Shaping a helical minibinder against a (2Fe-2S)-binding protein

The target is a (2Fe-2S)-binding protein from Bacteroidota, or possibly one domain of it. The site is made mostly of loops carrying aromatic residues, prolines and cysteines, bordered by short helical stretches.

The target sequence: MPTITFKNKTISCKPGEILRDALHRHKLNVHNGHARILNCRGFGSCGTCAVKILGKVNPHTVKEQIRLSFPPHCQDNGLRLACQVSVTEDIVITKYPGFWGEQVK

The starting binder, a 63-residue design with two helices: DEEEEEELIMIIKQIRIMKRMVRRIMKRMGPNPEGKKIKAFLEAMEDFFDIMLAELEEMMEEQ

The predicted pose of the binder on its target:
């Protein structure tokens, strides 16, 4: 079973499980601040589930390509929307500050 | 809380910018089938932005 490492916790999930769903099932919230309430619940439209991923995942979805092209996001920042990511291999996740997780170093 | 209010103002401002961008893109889209799917997603984005604005503006007024 693939593993996800986030905030020094490691969880396992079903192959192909959506990253946001797997994290939330283990009570690891991927959203920052007010976005913990104000989010699209995985539809892909709000951009608040953005994270940096170390590891191999699916290519960007069409929804993800569209949403990450709108500010405050920028496609060059190397972020992925956790609600659009299918987990098939071990990965490590980083959440940056900001309502959208947009404050990349 | 002055710092929280400033944060909410900035978030609201960003969402309004995104909403204007979505409207401009939708106006330029043609009626072809692939454009319809993209337009439906952009409409869903705008609908969610409206929900977010309403909630954030309510939070501002409660302060």
């Amino acid at each position: 079973m693939p593993t996800i490492t986030f905030k020094n916790k490691t969880i396992s999930c079903k192959p192909g499980e959506i990253l946001r769903d797997a994290l939330h099932r283990h009570k690891l919230n991927v959203h920052n601040g007010h976005a913990r309430i104000l989010n699209c619940r995985g539809f892909g439209s709000c951009g608040t589930c953005a994270v940096k991923i170390l590891g191999k995942v699916n290519p960007h979805t069409v929804k993800e390509q569209i949403r990450l092209s709108f500010p405050p996001h920028c496609q060059d920042n190397g972020l992925r929307l956790a609600c659009q990511v299918s987990v098939t291999e071990d990965i490590v996740i980083t959440k940056y500050p900001g309502f959208w997780g947009e404050q990349v170093k | 809380d002055e710092e929280e209010e400033e944060e909410l103002i900035m978030i609201i401002k960003q969402i309004r910018i995104m909403k204007r961008m979505v409207r401009r893109i939708m106006k330029r889209m043609g009626p072809n089938p692939e454009g319809k799917k993209i337009k439906a997603f952009l409409e869903a984005m705008e609908d969610f932005f409206d929900i977010m604005l309403a909630e954030l503006e309510e939070m501002m007024e409660e302060q």

The binder's first helix runs past target residues His34, Phe99, Trp100, Pro71 and Phe70. Its second covers the target's loop from Leu38 to Cys46 and reaches Lys63 and Ile66 on a neighboring helix. All structures here come from modelling, and every effect on binding is a prediction from those models, with nothing measured.

Each variant adds mutations to the template, meaning the best design so far, and is compared with it. Mutations always refer to the binder.

What happens with F41H + F48Y, both in the second helix? Predicted binding is about the same, so the starting design remains the template. Like the phenylalanine before it, binder His41 lies against target Phe43, Gly44, Ser45, Lys63 and Ile66, and it adds a hydrogen bond to the Gly44 backbone. Binder Tyr48 keeps the old contacts with target Asn39, Cys40 and Cys46 and hydrogen-bonds to the backbone of Leu38 and Asn39. The new bonds may only repay the cost of taking polar groups out of water.

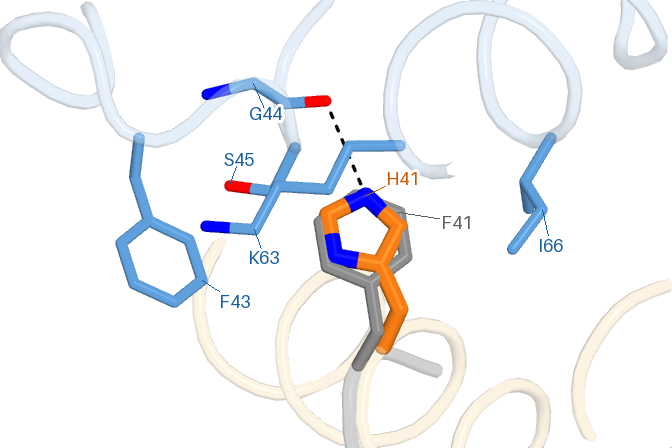
F41H beside target Phe43, Gly44, Ser45, Lys63 and Ile66, with the old side chain in gray, the new one in orange and target residues in blue. Here and below, any dashes link polar atoms that lie close in one sampled model; the description keeps to bonds found in a majority of the models.

How does I11M + F41I fare? It is predicted to bind far worse and is dropped. In the template, binder Ile11 rests on target Phe99 and Trp100, while Phe41 spans the target's loop and helix. The variant has no reliable modelled placement, so its contacts are unknown. Losing the flat ring at 41 could matter, as could the more flexible chain at 11.

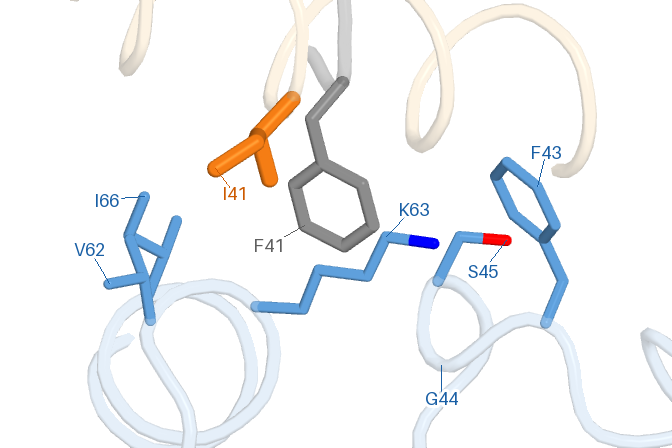
F41I with target Phe43, Gly44, Ser45, Val62, Lys63 and Ile66.

What about E55Q + L56E, near the end of the second helix? The predicted effect is negative, and the template stays. Binder Glu55 and Leu56 both lean on target Leu38 beforehand, and the variant's position on the target is uncertain. Replacing leucine with a charged side chain next to that nonpolar residue is a plausible cause, though the two mutations cannot be separated.

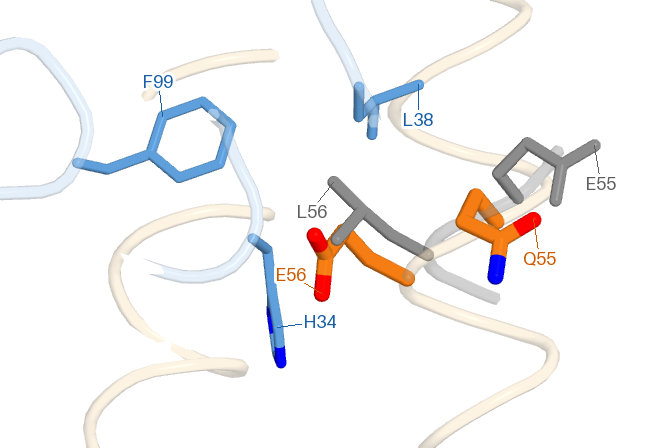
E55Q and L56E near target His34, Leu38 and Phe99.

Does I17V + E55D make a difference? Predicted binding is essentially unchanged, and neither mutation is kept. Binder position 17, in the first helix, has no steady target contact with either side chain. Asp55 still reaches target Leu38, so a shorter acid seems adequate there.

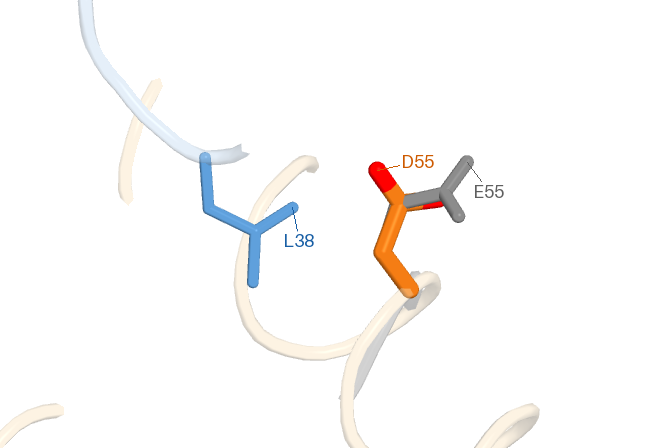
E55D next to target Leu38.

And I38V + F41H? This variant is predicted to bind better and becomes the template. Binder Ile38 only grazes target Ile66, whereas the smaller Val38 settles against it, and binder Leu42 now meets Ile66 too. His41 again keeps the ring's contacts and bonds to the Gly44 backbone. Perhaps trimming position 38 lets the helices sit closer, although valine is not tested alone.

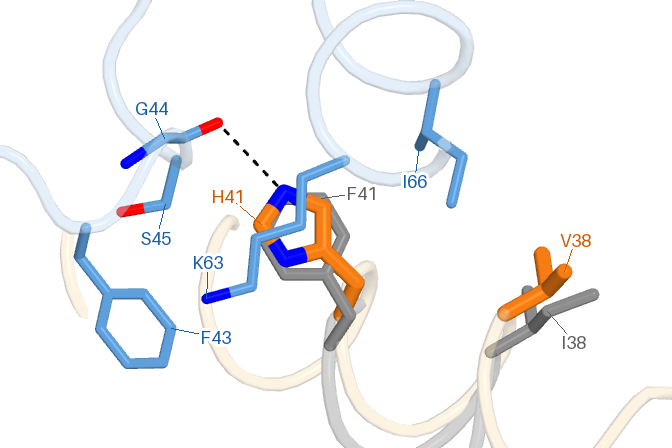
I38V and F41H with target Phe43, Gly44, Ser45, Lys63 and Ile66.

What does I11T + M45F do, with one mutation in each helix? Its predicted effect is strongly negative, and it is discarded. The template's Ile11 covers target Phe99 and Trp100, and its Met45 fits among target Ser45, Arg67 and Phe70. No dependable arrangement emerges for the variant. Threonine offers the aromatic pair less nonpolar surface, and a rigid phenylalanine may not fit where methionine can bend.

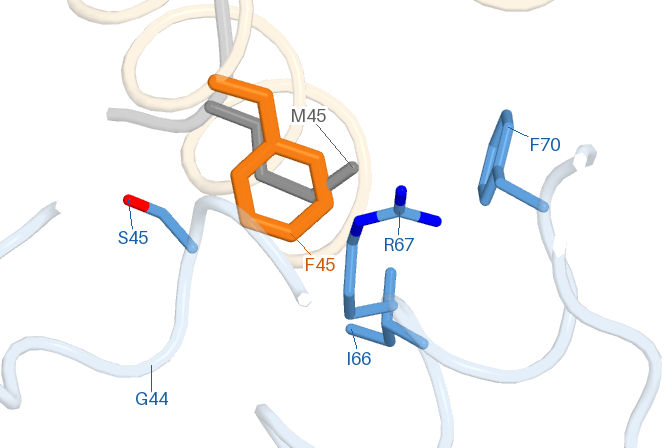
M45F among target Gly44, Ser45, Ile66, Arg67 and Phe70.

How about M18Y + A44L? The pair is predicted to bind much worse, leaving the template as it is. Binder Met18 had touched target Pro71, Pro72 and Trp100, and binder Ala44 had faced Phe43. Both mutations add bulk inside the interface, so crowding is a reasonable guess, but the modelled complex is too uncertain to locate a clash.

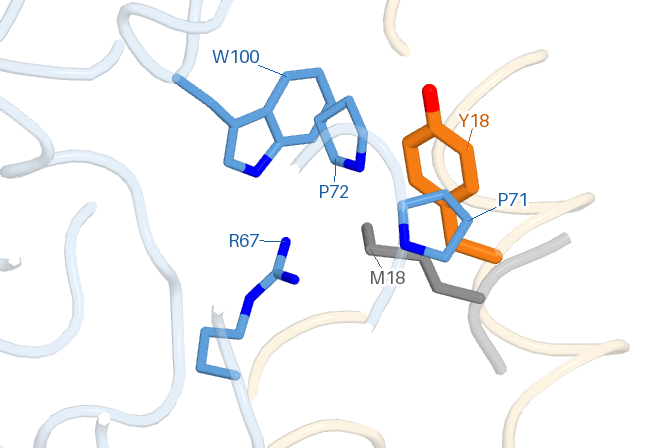
M18Y near target Arg67, Pro71, Pro72 and Trp100.

Where does M21I + F48H lead? Predicted binding gets worse, so it is set aside. Binder Ile21 retains methionine's contacts with target Phe70 and Pro71. His48 keeps target Cys40 but trades Leu38, Asn39 and Cys46 for Phe43 and a hydrogen bond to Ser45. Binder Leu42 also loses Ile66. The new bond evidently does not make up for the other changes, and either mutation could be responsible.

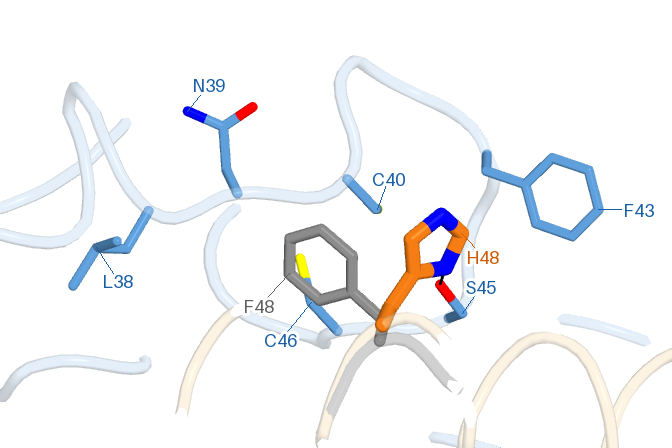
F48H with target Leu38, Asn39, Cys40, Phe43, Ser45 and Cys46.

What comes of M18I + K37E? The predicted effect is positive, and both mutations join the template. Binder position 18 keeps target Pro71 while exchanging Pro72 and Trp100 for Phe70, a ring that suits isoleucine's compact nonpolar chain. Glu37 in the second helix touches target Val62, where lysine had no steady partner. Either change may account for the gain, which comes despite losing the hydrogen bond from binder Glu4 to target His34.

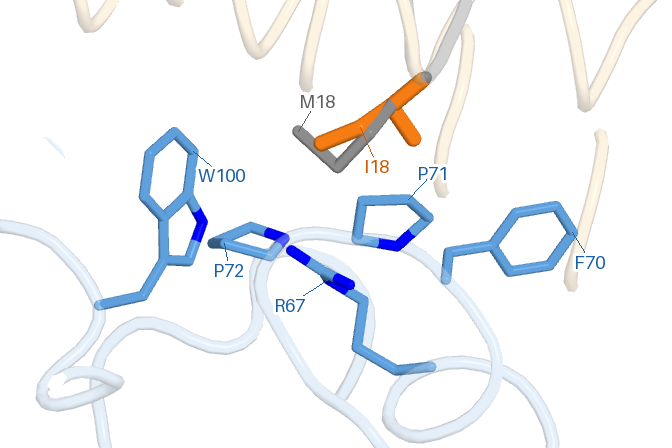
M18I with target Arg67, Phe70, Pro71, Pro72 and Trp100.

What if the next change is I18F + H41E? This variant is predicted to bind far worse and goes no further. It gives up binder Ile18, which sits on target Phe70 and Pro71, and the His41 ring, which bonds to the Gly44 backbone. The model cannot place it with confidence. As before, an aromatic residue at 18 and a nonaromatic one at 41 each accompany a steep drop, which hints at steric preferences without isolating either.

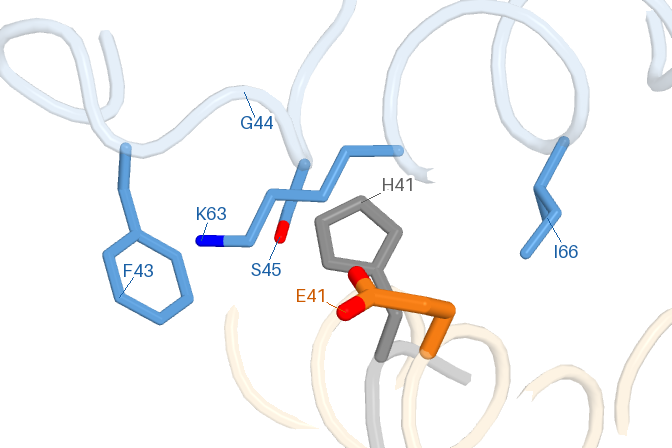
H41E beside target Phe43, Gly44, Ser45, Lys63 and Ile66.

How does Q14T + F48D turn out? It is predicted to bind better and takes over as the template. Binder Thr14 keeps glutamine's contact with target Trp100 and adds Pro71. Asp48 leaves target Asn39, Cys40 and Cys46 and hydrogen-bonds to Ser45. Binder Phe49 now reaches Cys46, Met52 reaches Leu38, and the bond from Glu4 to His34 returns. His48 also bonded to Ser45 in a variant that fared worse, so that bond alone is an unlikely explanation. The shorter side chains may let their neighbors close in.

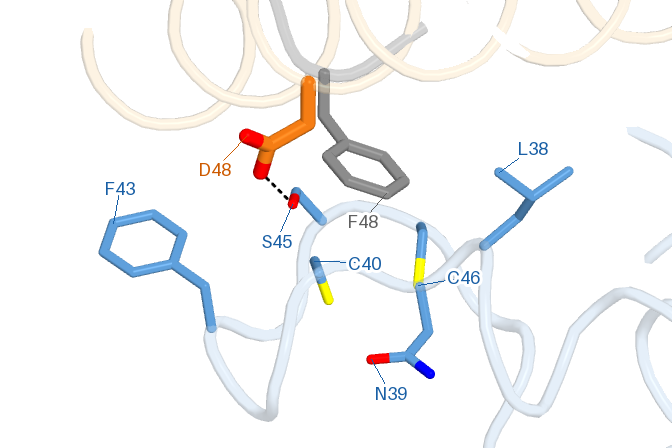
F48D with target Leu38, Asn39, Cys40, Phe43, Ser45 and Cys46.

What is the effect of E4P + L8N, at the start of the first helix? It is predicted to be negative, and the template is retained. Binder Pro4 cannot make glutamate's hydrogen bond to target His34, and Asn8 only brushes the ring that leucine lay against. An earlier template improved while losing that bond, so the lost leucine contact, or proline's effect on the helix, may matter more.

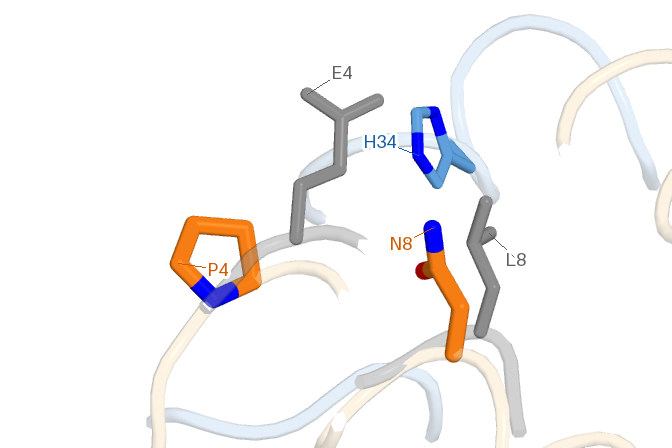
E4P and L8N near target His34.

Does I9T + A54D shift anything? The prediction is about level with the template, which stays. These binder positions, one in each helix, make no steady target contact before or after, which probably explains why they accept polar side chains.

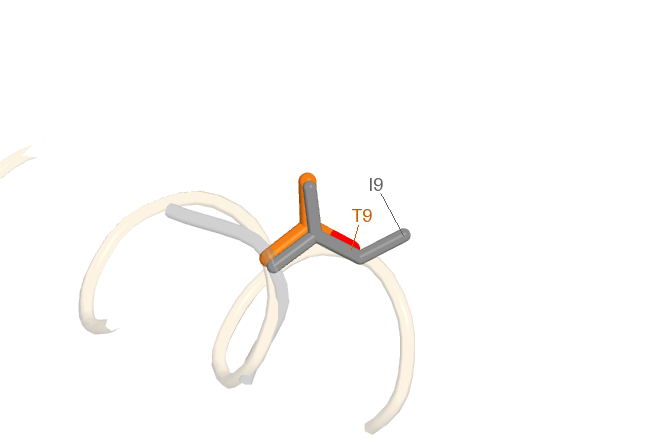
I9T, with no target residue close enough to be drawn.

What happens when I17V + H41F restores the original residue at 41? Predicted binding hardly moves, and His41 is kept. Binder position 17 just skims target Pro71 either way. Phe41 touches the same residues as histidine but lacks its hydrogen bonds, by now to the backbone of both target Gly44 and Lys63. Binder Glu37 also loses Val62. This suggests that the ring matters more than its bonds, and that Val38 may have driven the earlier gain.

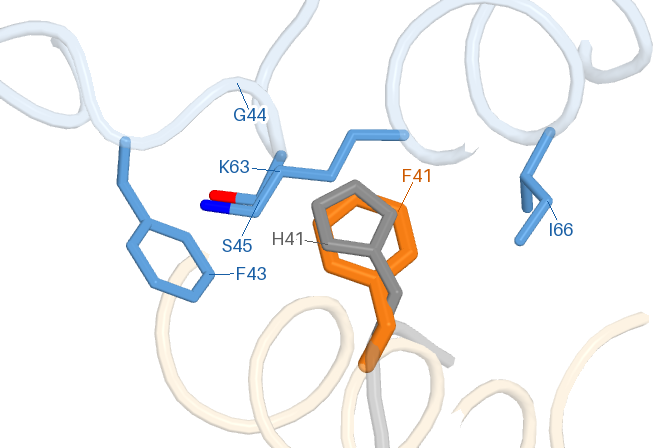
H41F with target Phe43, Gly44, Ser45, Lys63 and Ile66.

And T14I + M45T? The predicted effect is large and negative, so neither is carried forward. Binder Ile14 holds target Trp100 but loses Pro71. Binder Thr45 keeps target Ser45 but falls short of Arg67 and Phe70. His41 also loses both its contact and its bond with Gly44, and Glu37 leaves Val62. Methionine's reach may help seat the second helix, though the change at 14 could contribute.

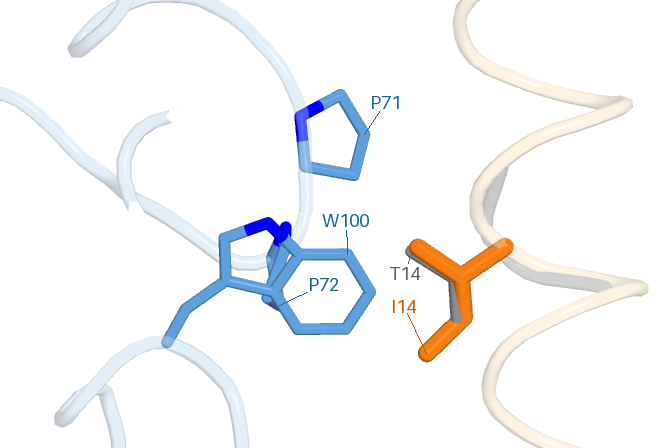
T14I near target Pro71, Pro72 and Trp100.

How does R28L + V38T compare? Its predicted effect is neutral, and the template is unchanged. Binder position 28, in the first helix, has no steady partner as arginine or leucine. Thr38 rests on target Ile66 as valine does. The two have nearly the same shape, so size may count for more than polarity here.

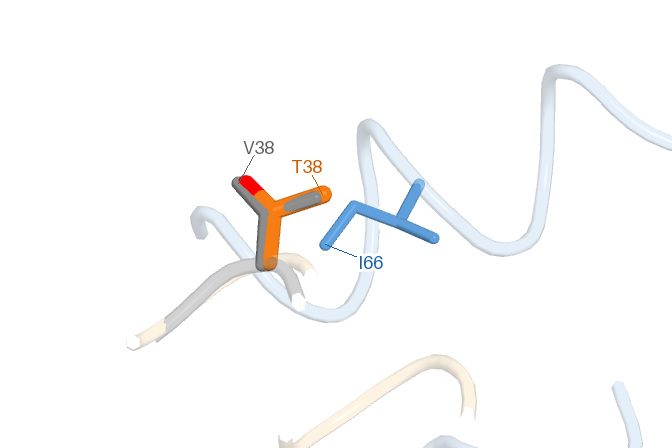
V38T next to target Ile66.

What about I17W + V22D, both in the first helix? The variant is predicted to bind far worse and is not adopted. In the template, binder Ile17 only skims target Pro71, while Val22 lies against Phe70. The variant finds no trustworthy placement. A charge against that nonpolar ring is likely to be costly, and tryptophan may be too large for position 17.

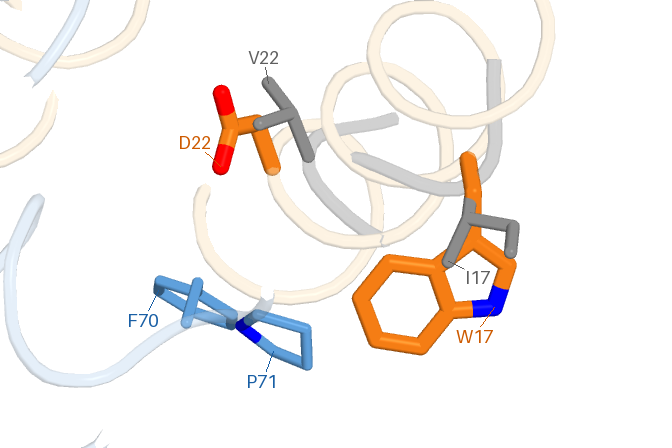
I17W and V22D near target Phe70 and Pro71.

The best design overall carries Q14T + M18I + K37E + I38V + F41H + F48D. It is predicted to bind far better than the starting design, and its interface is modelled with confidence.

Its sequence: DEEEEEELIMIIKTIRIIKRMVRRIMKRMGPNPEGKEVKAHLEAMEDDFDIMLAELEEMMEEQ

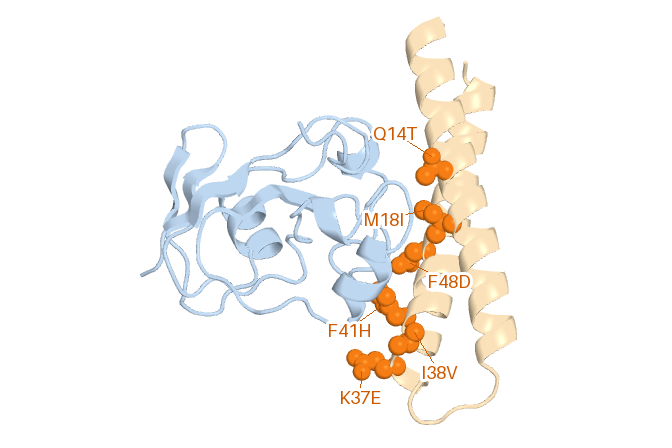
The final complex, with the target in pale blue, the binder in pale orange and side chains that differ from the start as orange spheres.

For this target, the predictions favor a mostly nonpolar first helix, with binder Ile11 and Ile15 at the target's Phe99 and Trp100 patch, and Ile18, Met21, Val22 and Ile25 around target Phe70. Small Thr14 fits between target Pro71 and Trp100, while Glu4 and Leu8 hold target His34.

On the second helix, they favor valine or threonine at 38 against target Ile66, a histidine or phenylalanine ring at 41, alanine at 44, and a long, flexible methionine at 45. Short Asp48 bonds to target Ser45, leaving Phe49, Met52 and Leu56 to cover target Cys46 and Leu38. Binder positions 9, 28 and 54 appear tolerant.

The changes to avoid appear to be added bulk at 18 or 44, loss of the ring at 41, replacement of Ile11 or Met45, and charge at 22 or 56. Since mutations always come in pairs here, each preference is an inference. Across these models, a snug fit seems a better guide than an extra hydrogen bond.